Engineer: The target is macrophage migration inhibitory factor from Branchiostoma: MPSFVLKTNLARSAIPKDFVTETSKLIADILGKPEGYVCVCVEAELLMSYGGTDAPCCIVNLLSIGKLGLEENKSHTAAICEHVKKHLNIPGDRLYVNFHDMARQDVGRDGTTFAR

The starting binder is a nanobody: QVQLQESGGGLVQAGGSLRLSCAASGSNFRIIYMGWYRQAPGKEREFVAAIYSNGSTSYRDSVKGRFTISRDNAKNTVYLQMNSLKPEDTAVYYCAALLDIGSSIRKYWGQGTQVTVSS

Computed backbone of the complex, before any changes:
Amino acid sequence: MPSFVLKTNLARSAIPKDFVTETSKLIADILGKPEGYVCVCVEAELLMSYGGTDAPCCIVNLLSIGKLGLEENKSHTAAICEHVKKHLNIPGDRLYVNFHDMARQDVGRDGTTFAR
Amino acid sequence: QVQLQESGGGLVQAGGSLRLSCAASGSNFRIIYMGWYRQAPGKEREFVAAIYSNGSTSYRDSVKGRFTISRDNAKNTVYLQMNSLKPEDTAVYYCAALLDIGSSIRKYWGQGTQVTVSS
């Protein structure tokens, strides 16, 4: 179920064509989940500020059924910050990663939920 | 091609010590973090310890104070010093690394090394 949403004030042209697919692979890797359940969304050209300026920044929301936690999220943050810095040139101190641990009953797909 | 190779596992009595090593070999990569996970029979793989590129460390609560992760950057090697071992530490220990391979960032796993702690 991982859902990854990145919101940024970068121009659309600053987003590499393969960023969505490379992010999908990374999220599957770091969560240890099948890539077939990973959904990645990038929202560019948004009106944003961080720390009172409109220099490049982003907000990442990562939703997952499990594979999140105190120590795990430190590793996830390191991975996501390096990935975003590498591909988007946004430094890690101009972004937030918000982690959302979802219950199976609260995630729907294919006409039902992940609850048994 | 990147490879992770663990070594240092074995059989030890409770209260004893072991030192695990994991070397990352290959070319054209930068280490973002390296660490250790473990998996006991019938259980999910669980986080044990990690060391990040900035030198900071992270530990599972149940090993904190007993295990120490360290690295040798010149050798691309991470070590796990495991002291005061308990039977519940028995597991296959896997090295993991998150690497920048130039075109992308990827997570790699070693083959695992068995640690058995007898009571």

Where does it sit?

Analyst: Against a helical surface, with target residues E22, K25 and L26 on one side and the stretch from E71 to K86 on the other. Numbering is sequential along each chain and follows no antibody scheme. The structures are predictions, and every verdict on binding comes from scoring them, not from measurement.

Engineer: The first round tries R106Y in the binder's CDR3. The arginine forms a salt bridge with target E22 and lies near the like charge of K25. What happens?

Analyst: The variant is far less likely to bind, by the model. Tyrosine only grazes target K25 and D29. Binder S104 gains a hydrogen bond to E22, while binder Y52 loses one to S75. Giving up the charge pair probably costs more than relieving the repulsion saves.

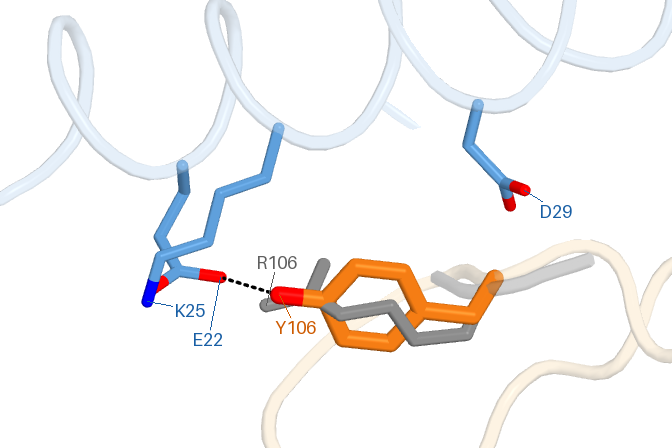
R106Y near target E22, K25 and D29, with the old side chain gray, the new one orange and target residues blue. In every panel, a dashed line is a polar contact in that particular model; a bond that most other predictions lack is treated as absent in the text.

Engineer: What about Y33N in CDR1, where the tyrosine rests against target S75 and A78?

Analyst: It is far inferior by the score, and the model finds no reliable placement for the binder. A short, polar asparagine presumably cannot cover the surface that the ring does.

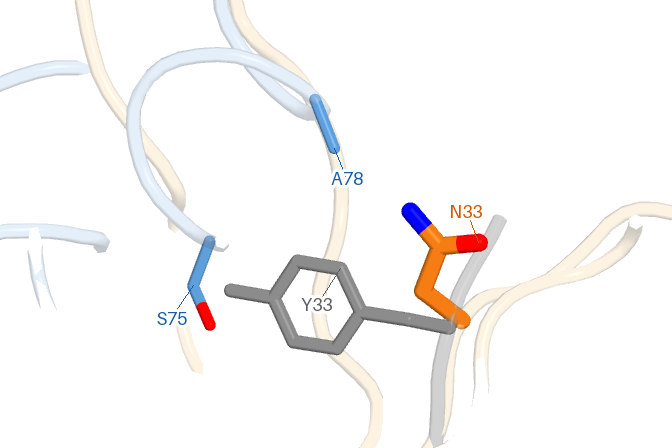
Y33N laid onto the earlier design's pose, with target S75 and A78.

Engineer: In CDR2, Y52 lies against target K74, S75 and A78, and hydrogen-bonds to the backbone and side chain of S75. How does Y52L fare?

Analyst: By the model, it is less likely to bind. Leucine keeps only the A78 contact. Binder Y33 loses its own contact with A78, though binder S58 now presses against target E71. A branched side chain seems unable to span this patch as a flat ring does.

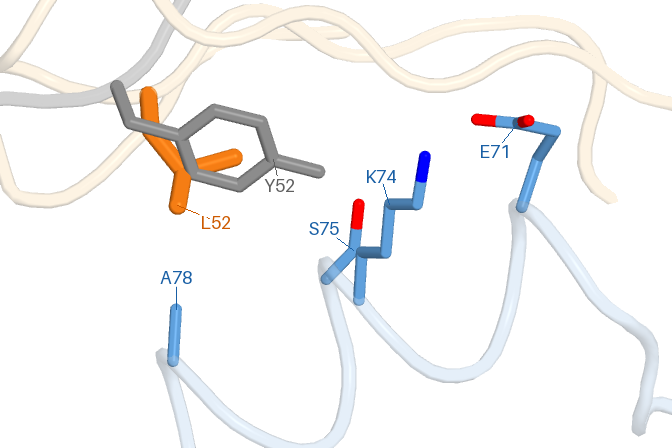
Y52L with target E71, K74, S75 and A78.

Engineer: And Y52F, starting from that same tyrosine and its contacts?

Analyst: That is superior by the score and becomes the baseline, the design that further replacements are made on. Phenylalanine still covers K74, S75 and A78 without the hydrogen bonds, and framework K64 gains a salt bridge to target E71. The ring appears to matter, while the hydroxyl is dispensable.

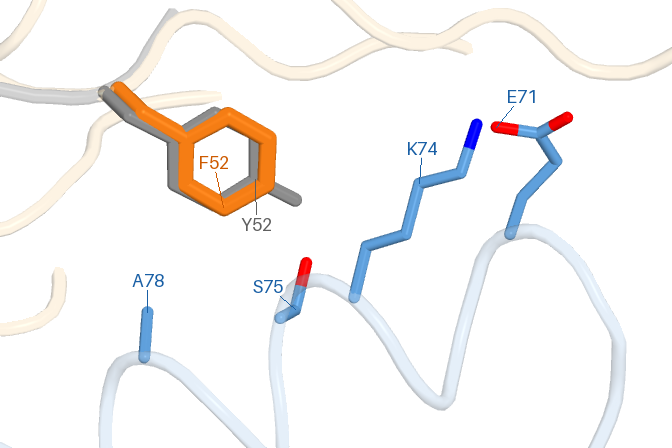
Y52F with target E71, K74, S75 and A78.

Engineer: In this baseline, K107 of CDR3 leans on target D29. What does K107S do?

Analyst: The score is about level, so the baseline keeps its lysine. Serine hydrogen-bonds to D29 through both backbone and side chain, which may simply offset the lost packing.

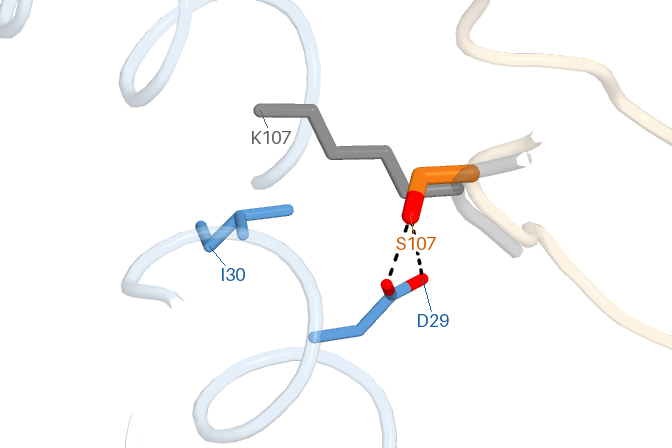
K107S with target D29 and I30.

Engineer: I32 in CDR1 sits against target E82. What comes of I32Y?

Analyst: The model rates it far less likely to bind and gives no dependable pose. The ring may be too bulky for the space beside the helix.

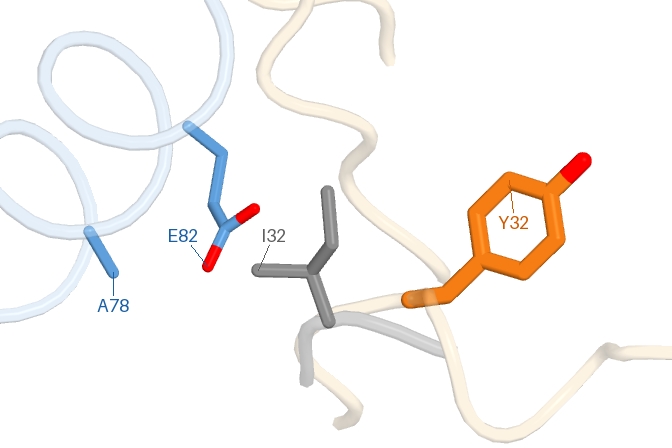
I32Y laid onto the earlier design's pose, with target A78 and E82.

Engineer: What if that isoleucine against E82 takes the replacement I32F?

Analyst: It too is far inferior by the score, again without a settled pose. Since both rings fare badly, size or shape is a likelier cause than tyrosine's hydroxyl.

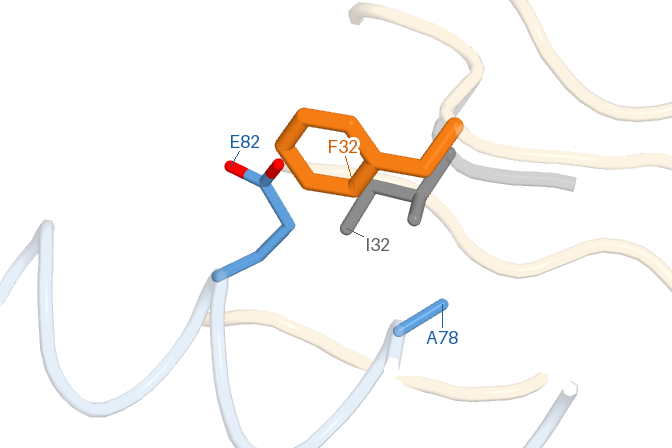
I32F with target A78 and E82.

Engineer: This round tries Y33N on the baseline carrying F52, where Y33 touches just target S75. How does it compare?

Analyst: Binding is far less likely, by the model, and the binder's placement is again uncertain. The tyrosine seems to contribute more than its modest contact suggests, perhaps by supporting the neighbouring loops.

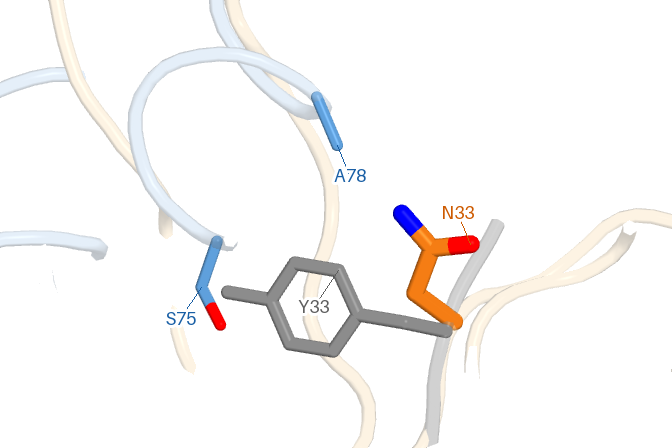
Y33N overlaid on the earlier design's pose, beside target S75 and A78.

Engineer: S103 in CDR3 only brushes target K86 and H87. What about S103K?

Analyst: The model makes this one more likely to bind, and K103 joins F52 in the baseline. The lysine merely skims target E22, K86 and H87, but binder K107 gains a backbone hydrogen bond to D29. The new residue's own contacts don't explain the gain; a small shift of the loop might.

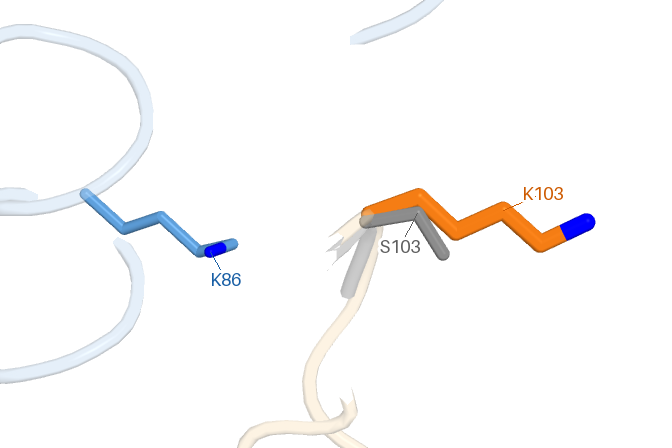
S103K with target K86.

Engineer: Its neighbour S104 lightly touches target E22 and K86. How does S104L do?

Analyst: By the score, it is far inferior. Leucine packs against E22, and binder Y33 regains target A78. However, binder D100 loses its packing on K86. Binder R106, which pairs with target D29 in the current baseline, switches to E22, close to the positive K25. The added bulk probably rearranges the loop.

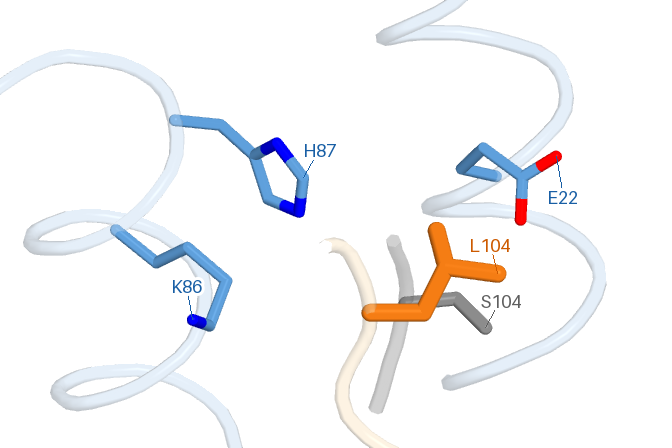
S104L with target E22, K86 and H87.

Engineer: And S104T, from the same serine at the edge of E22 and K86?

Analyst: It is inferior by the score, though less severely. Threonine hydrogen-bonds to E22 and binder I32 picks up target A78, but the D100 packing on K86 and the R106 bridge to D29 both go. Even an extra methyl group seems to disturb the loop.

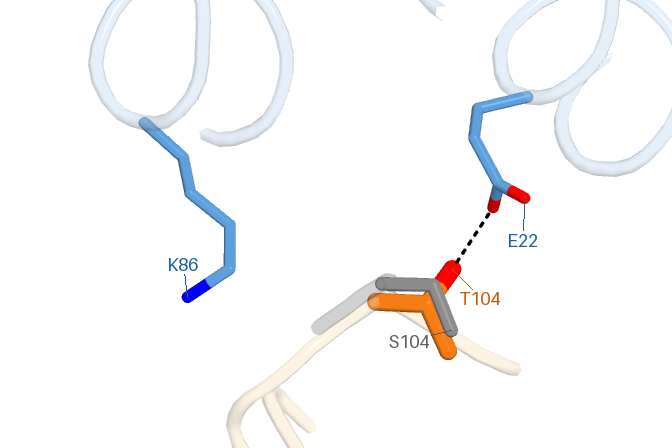
S104T with target E22 and K86.

Engineer: G102 in CDR3 makes a backbone hydrogen bond to target K86. What follows from G102Y?

Analyst: A design far less likely to bind, by the model. The backbone bond survives and binder S104 gains a hydrogen bond to target E22, so the contacts don't account for the drop. Glycine may allow a backbone shape that tyrosine strains.

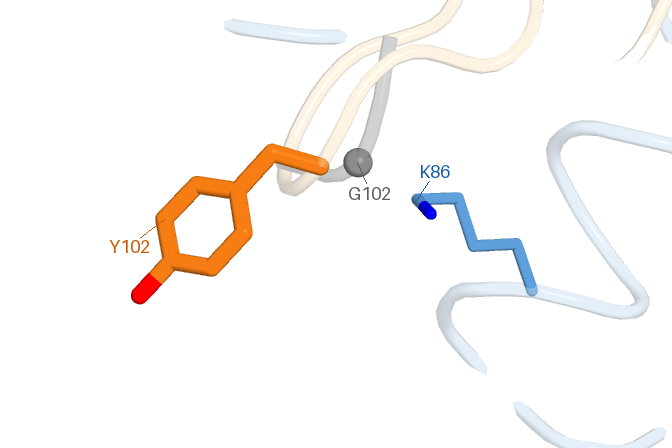
G102Y with target K86.

Engineer: I105, also in CDR3, nestles among target L26, E82, H83 and K86. What does I105D give?

Analyst: It comes out far inferior by the score, with no trustworthy pose. Isoleucine appears to act as a hydrophobic plug between the helices. Aspartate would put a partly buried negative charge there, next to E82.

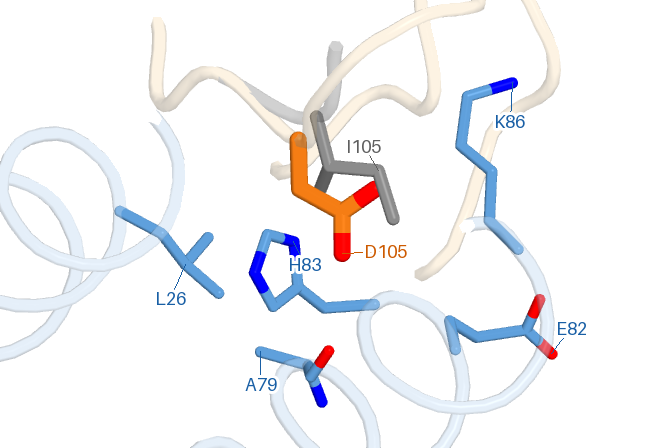
I105D laid onto the earlier design's pose, with target L26, A79, E82, H83 and K86.

Engineer: Back at S104, with its faint contact to target E22 and K86, how is S104I?

Analyst: Far less likely to bind, according to the model. Isoleucine settles against E22, and binder R106 again loses its salt bridge to D29. The new packing apparently cannot pay for disturbing the loop.

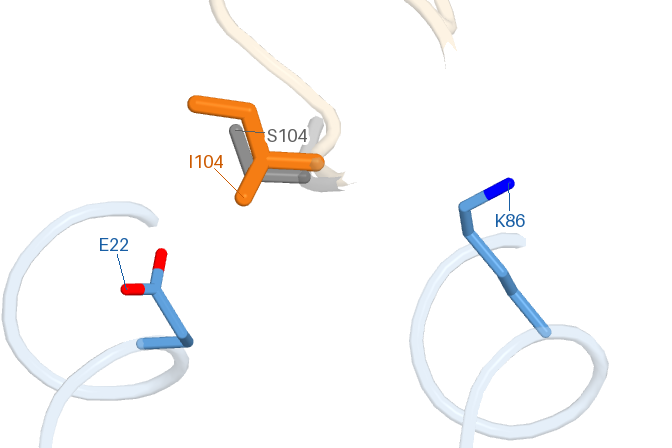
S104I with target E22 and K86.

Engineer: What about Y33M, replacing the CDR1 ring that rests on target S75?

Analyst: The score marks it as inferior. Methionine scarcely reaches S75. Binder L98 gains contact with A78 and binder I105 with A79, while D100 and I105 lose their packing on target K86, and K107 its packing on D29. A long hydrophobic chain may stand in for the ring better than asparagine, but only partly.

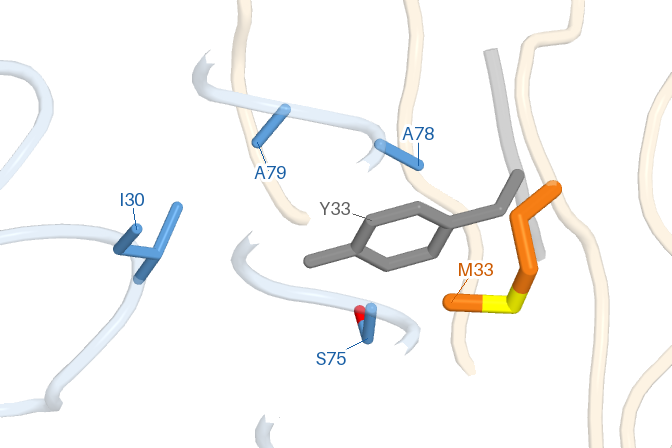
Y33M with target I30, S75, A78 and A79.

Engineer: S104K puts a positive charge where the serine grazes target E22 and K86. What is the result?

Analyst: It is far inferior to the baseline by the score. Lysine hardly engages either residue. Binder R106 leaves D29 for E22 and presses against the like-charged K25, and binder K107 loses its backbone bond to D29. Each larger residue tried here breaks the R106 pairing with D29, which suggests that the loop needs serine's small size.

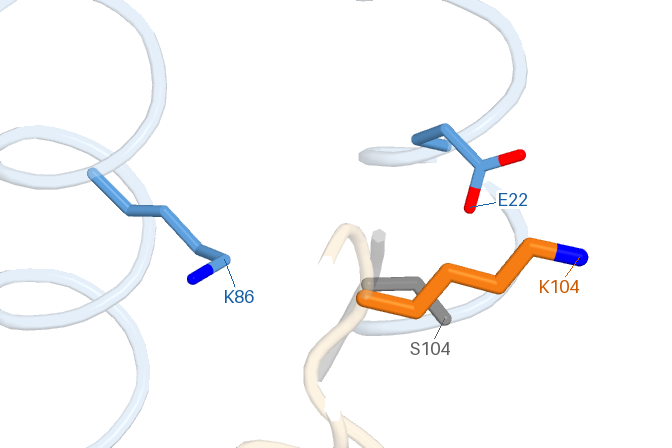
S104K with target E22 and K86.

Engineer: Binder K107 currently packs against target D29 and bonds to it through the backbone. How does K107M fare?

Analyst: It is more likely to bind, by the model, and is carried into the baseline. Methionine keeps both interactions with D29 and also reaches target I30. That hydrophobic contact is the likely gain, and the level result with serine also suggests that lysine's charge adds little.

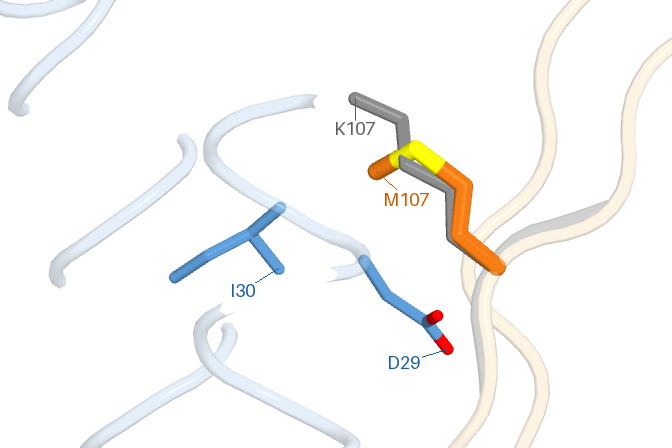
K107M with target D29 and I30.

Engineer: L98 in CDR3 lies against target A79. What happens with L98G?

Analyst: The variant is far inferior by the score. Glycine holds no lasting contact with the target. Binder I32 and I105 gain contacts with A78 and A79 respectively, but D100 loses its packing on K86. Removing the leucine probably leaves a gap and loosens the base of the loop.

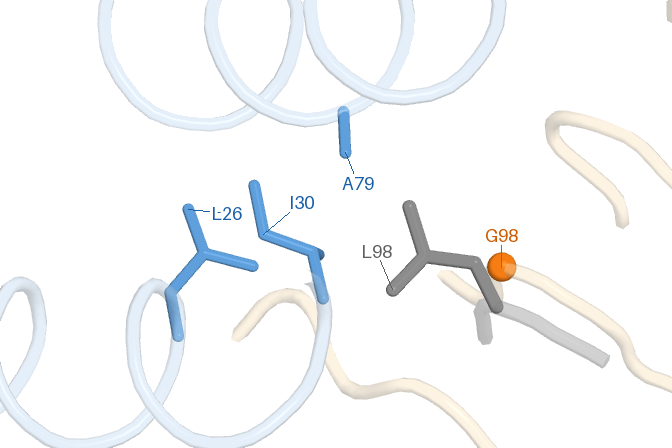
L98G with target L26, I30 and A79.

Engineer: And Y33T, with the baseline's tyrosine still against target S75?

Analyst: By the model, binding is far less likely. Threonine only brushes target A78. Framework E44 loses a salt bridge to target K67, framework F47 loses contact with E72, and M107 comes off I30. Such scattered losses suggest that the large ring helps set the angle of the whole binder.

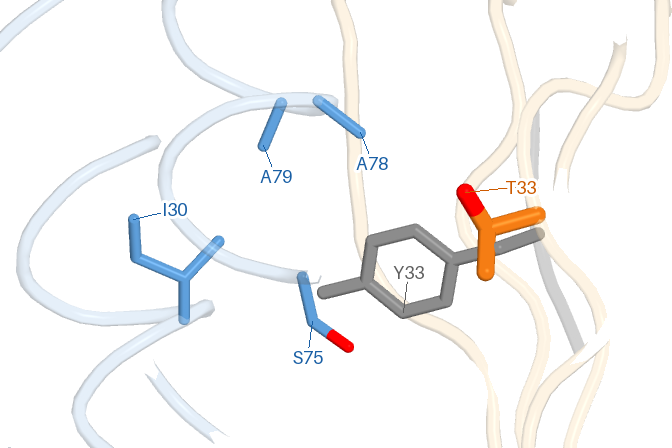
Y33T with target I30, S75, A78 and A79.

Engineer: Which design is best overall?

Analyst: The one carrying Y52F, S103K and K107M, which is far superior to the start by the score and has a confidently predicted interface. Its sequence is: QVQLQESGGGLVQAGGSLRLSCAASGSNFRIIYMGWYRQAPGKEREFVAAIFSNGSTSYRDSVKGRFTISRDNAKNTVYLQMNSLKPEDTAVYYCAALLDIGKSIRMYWGQGTQVTVSS

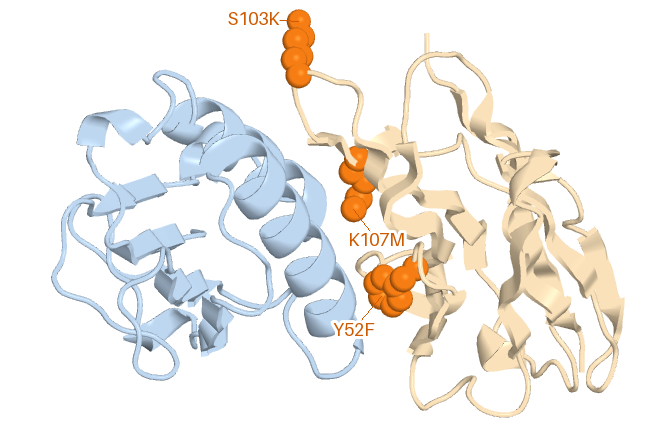
The whole final complex, with the target pale blue, the binder pale orange and the side chains that differ from the start as orange spheres.

Engineer: So what does this target want from a binder?

Analyst: The predictions favor a closely fitted hydrophobic centre. That means aromatic rings at binder positions 33 and 52 over the helix around target S75, with phenylalanine preferred at 52. It also means aliphatic side chains: I32 against target E82, L98 on A79, I105 among L26, E82, H83 and K86, and M107 reaching I30.

Around that centre, the modelled complex pairs opposite charges: binder R30 with target E82, D100 with K86, R106 with D29, and framework E44 and K64 with K67 and E71. Of these, only R106 is tested by a replacement. Within CDR3, the predictions favor glycine at 102, serine at 104 and, for unclear reasons, lysine at 103.

They disfavor rings at 32, losing the ring at 33 or 52, stripping the side chain from 98, a negative charge at 105 and trading the arginine at 106 for tyrosine. They also disfavor added bulk at 102 or 104, even when it brings a new contact.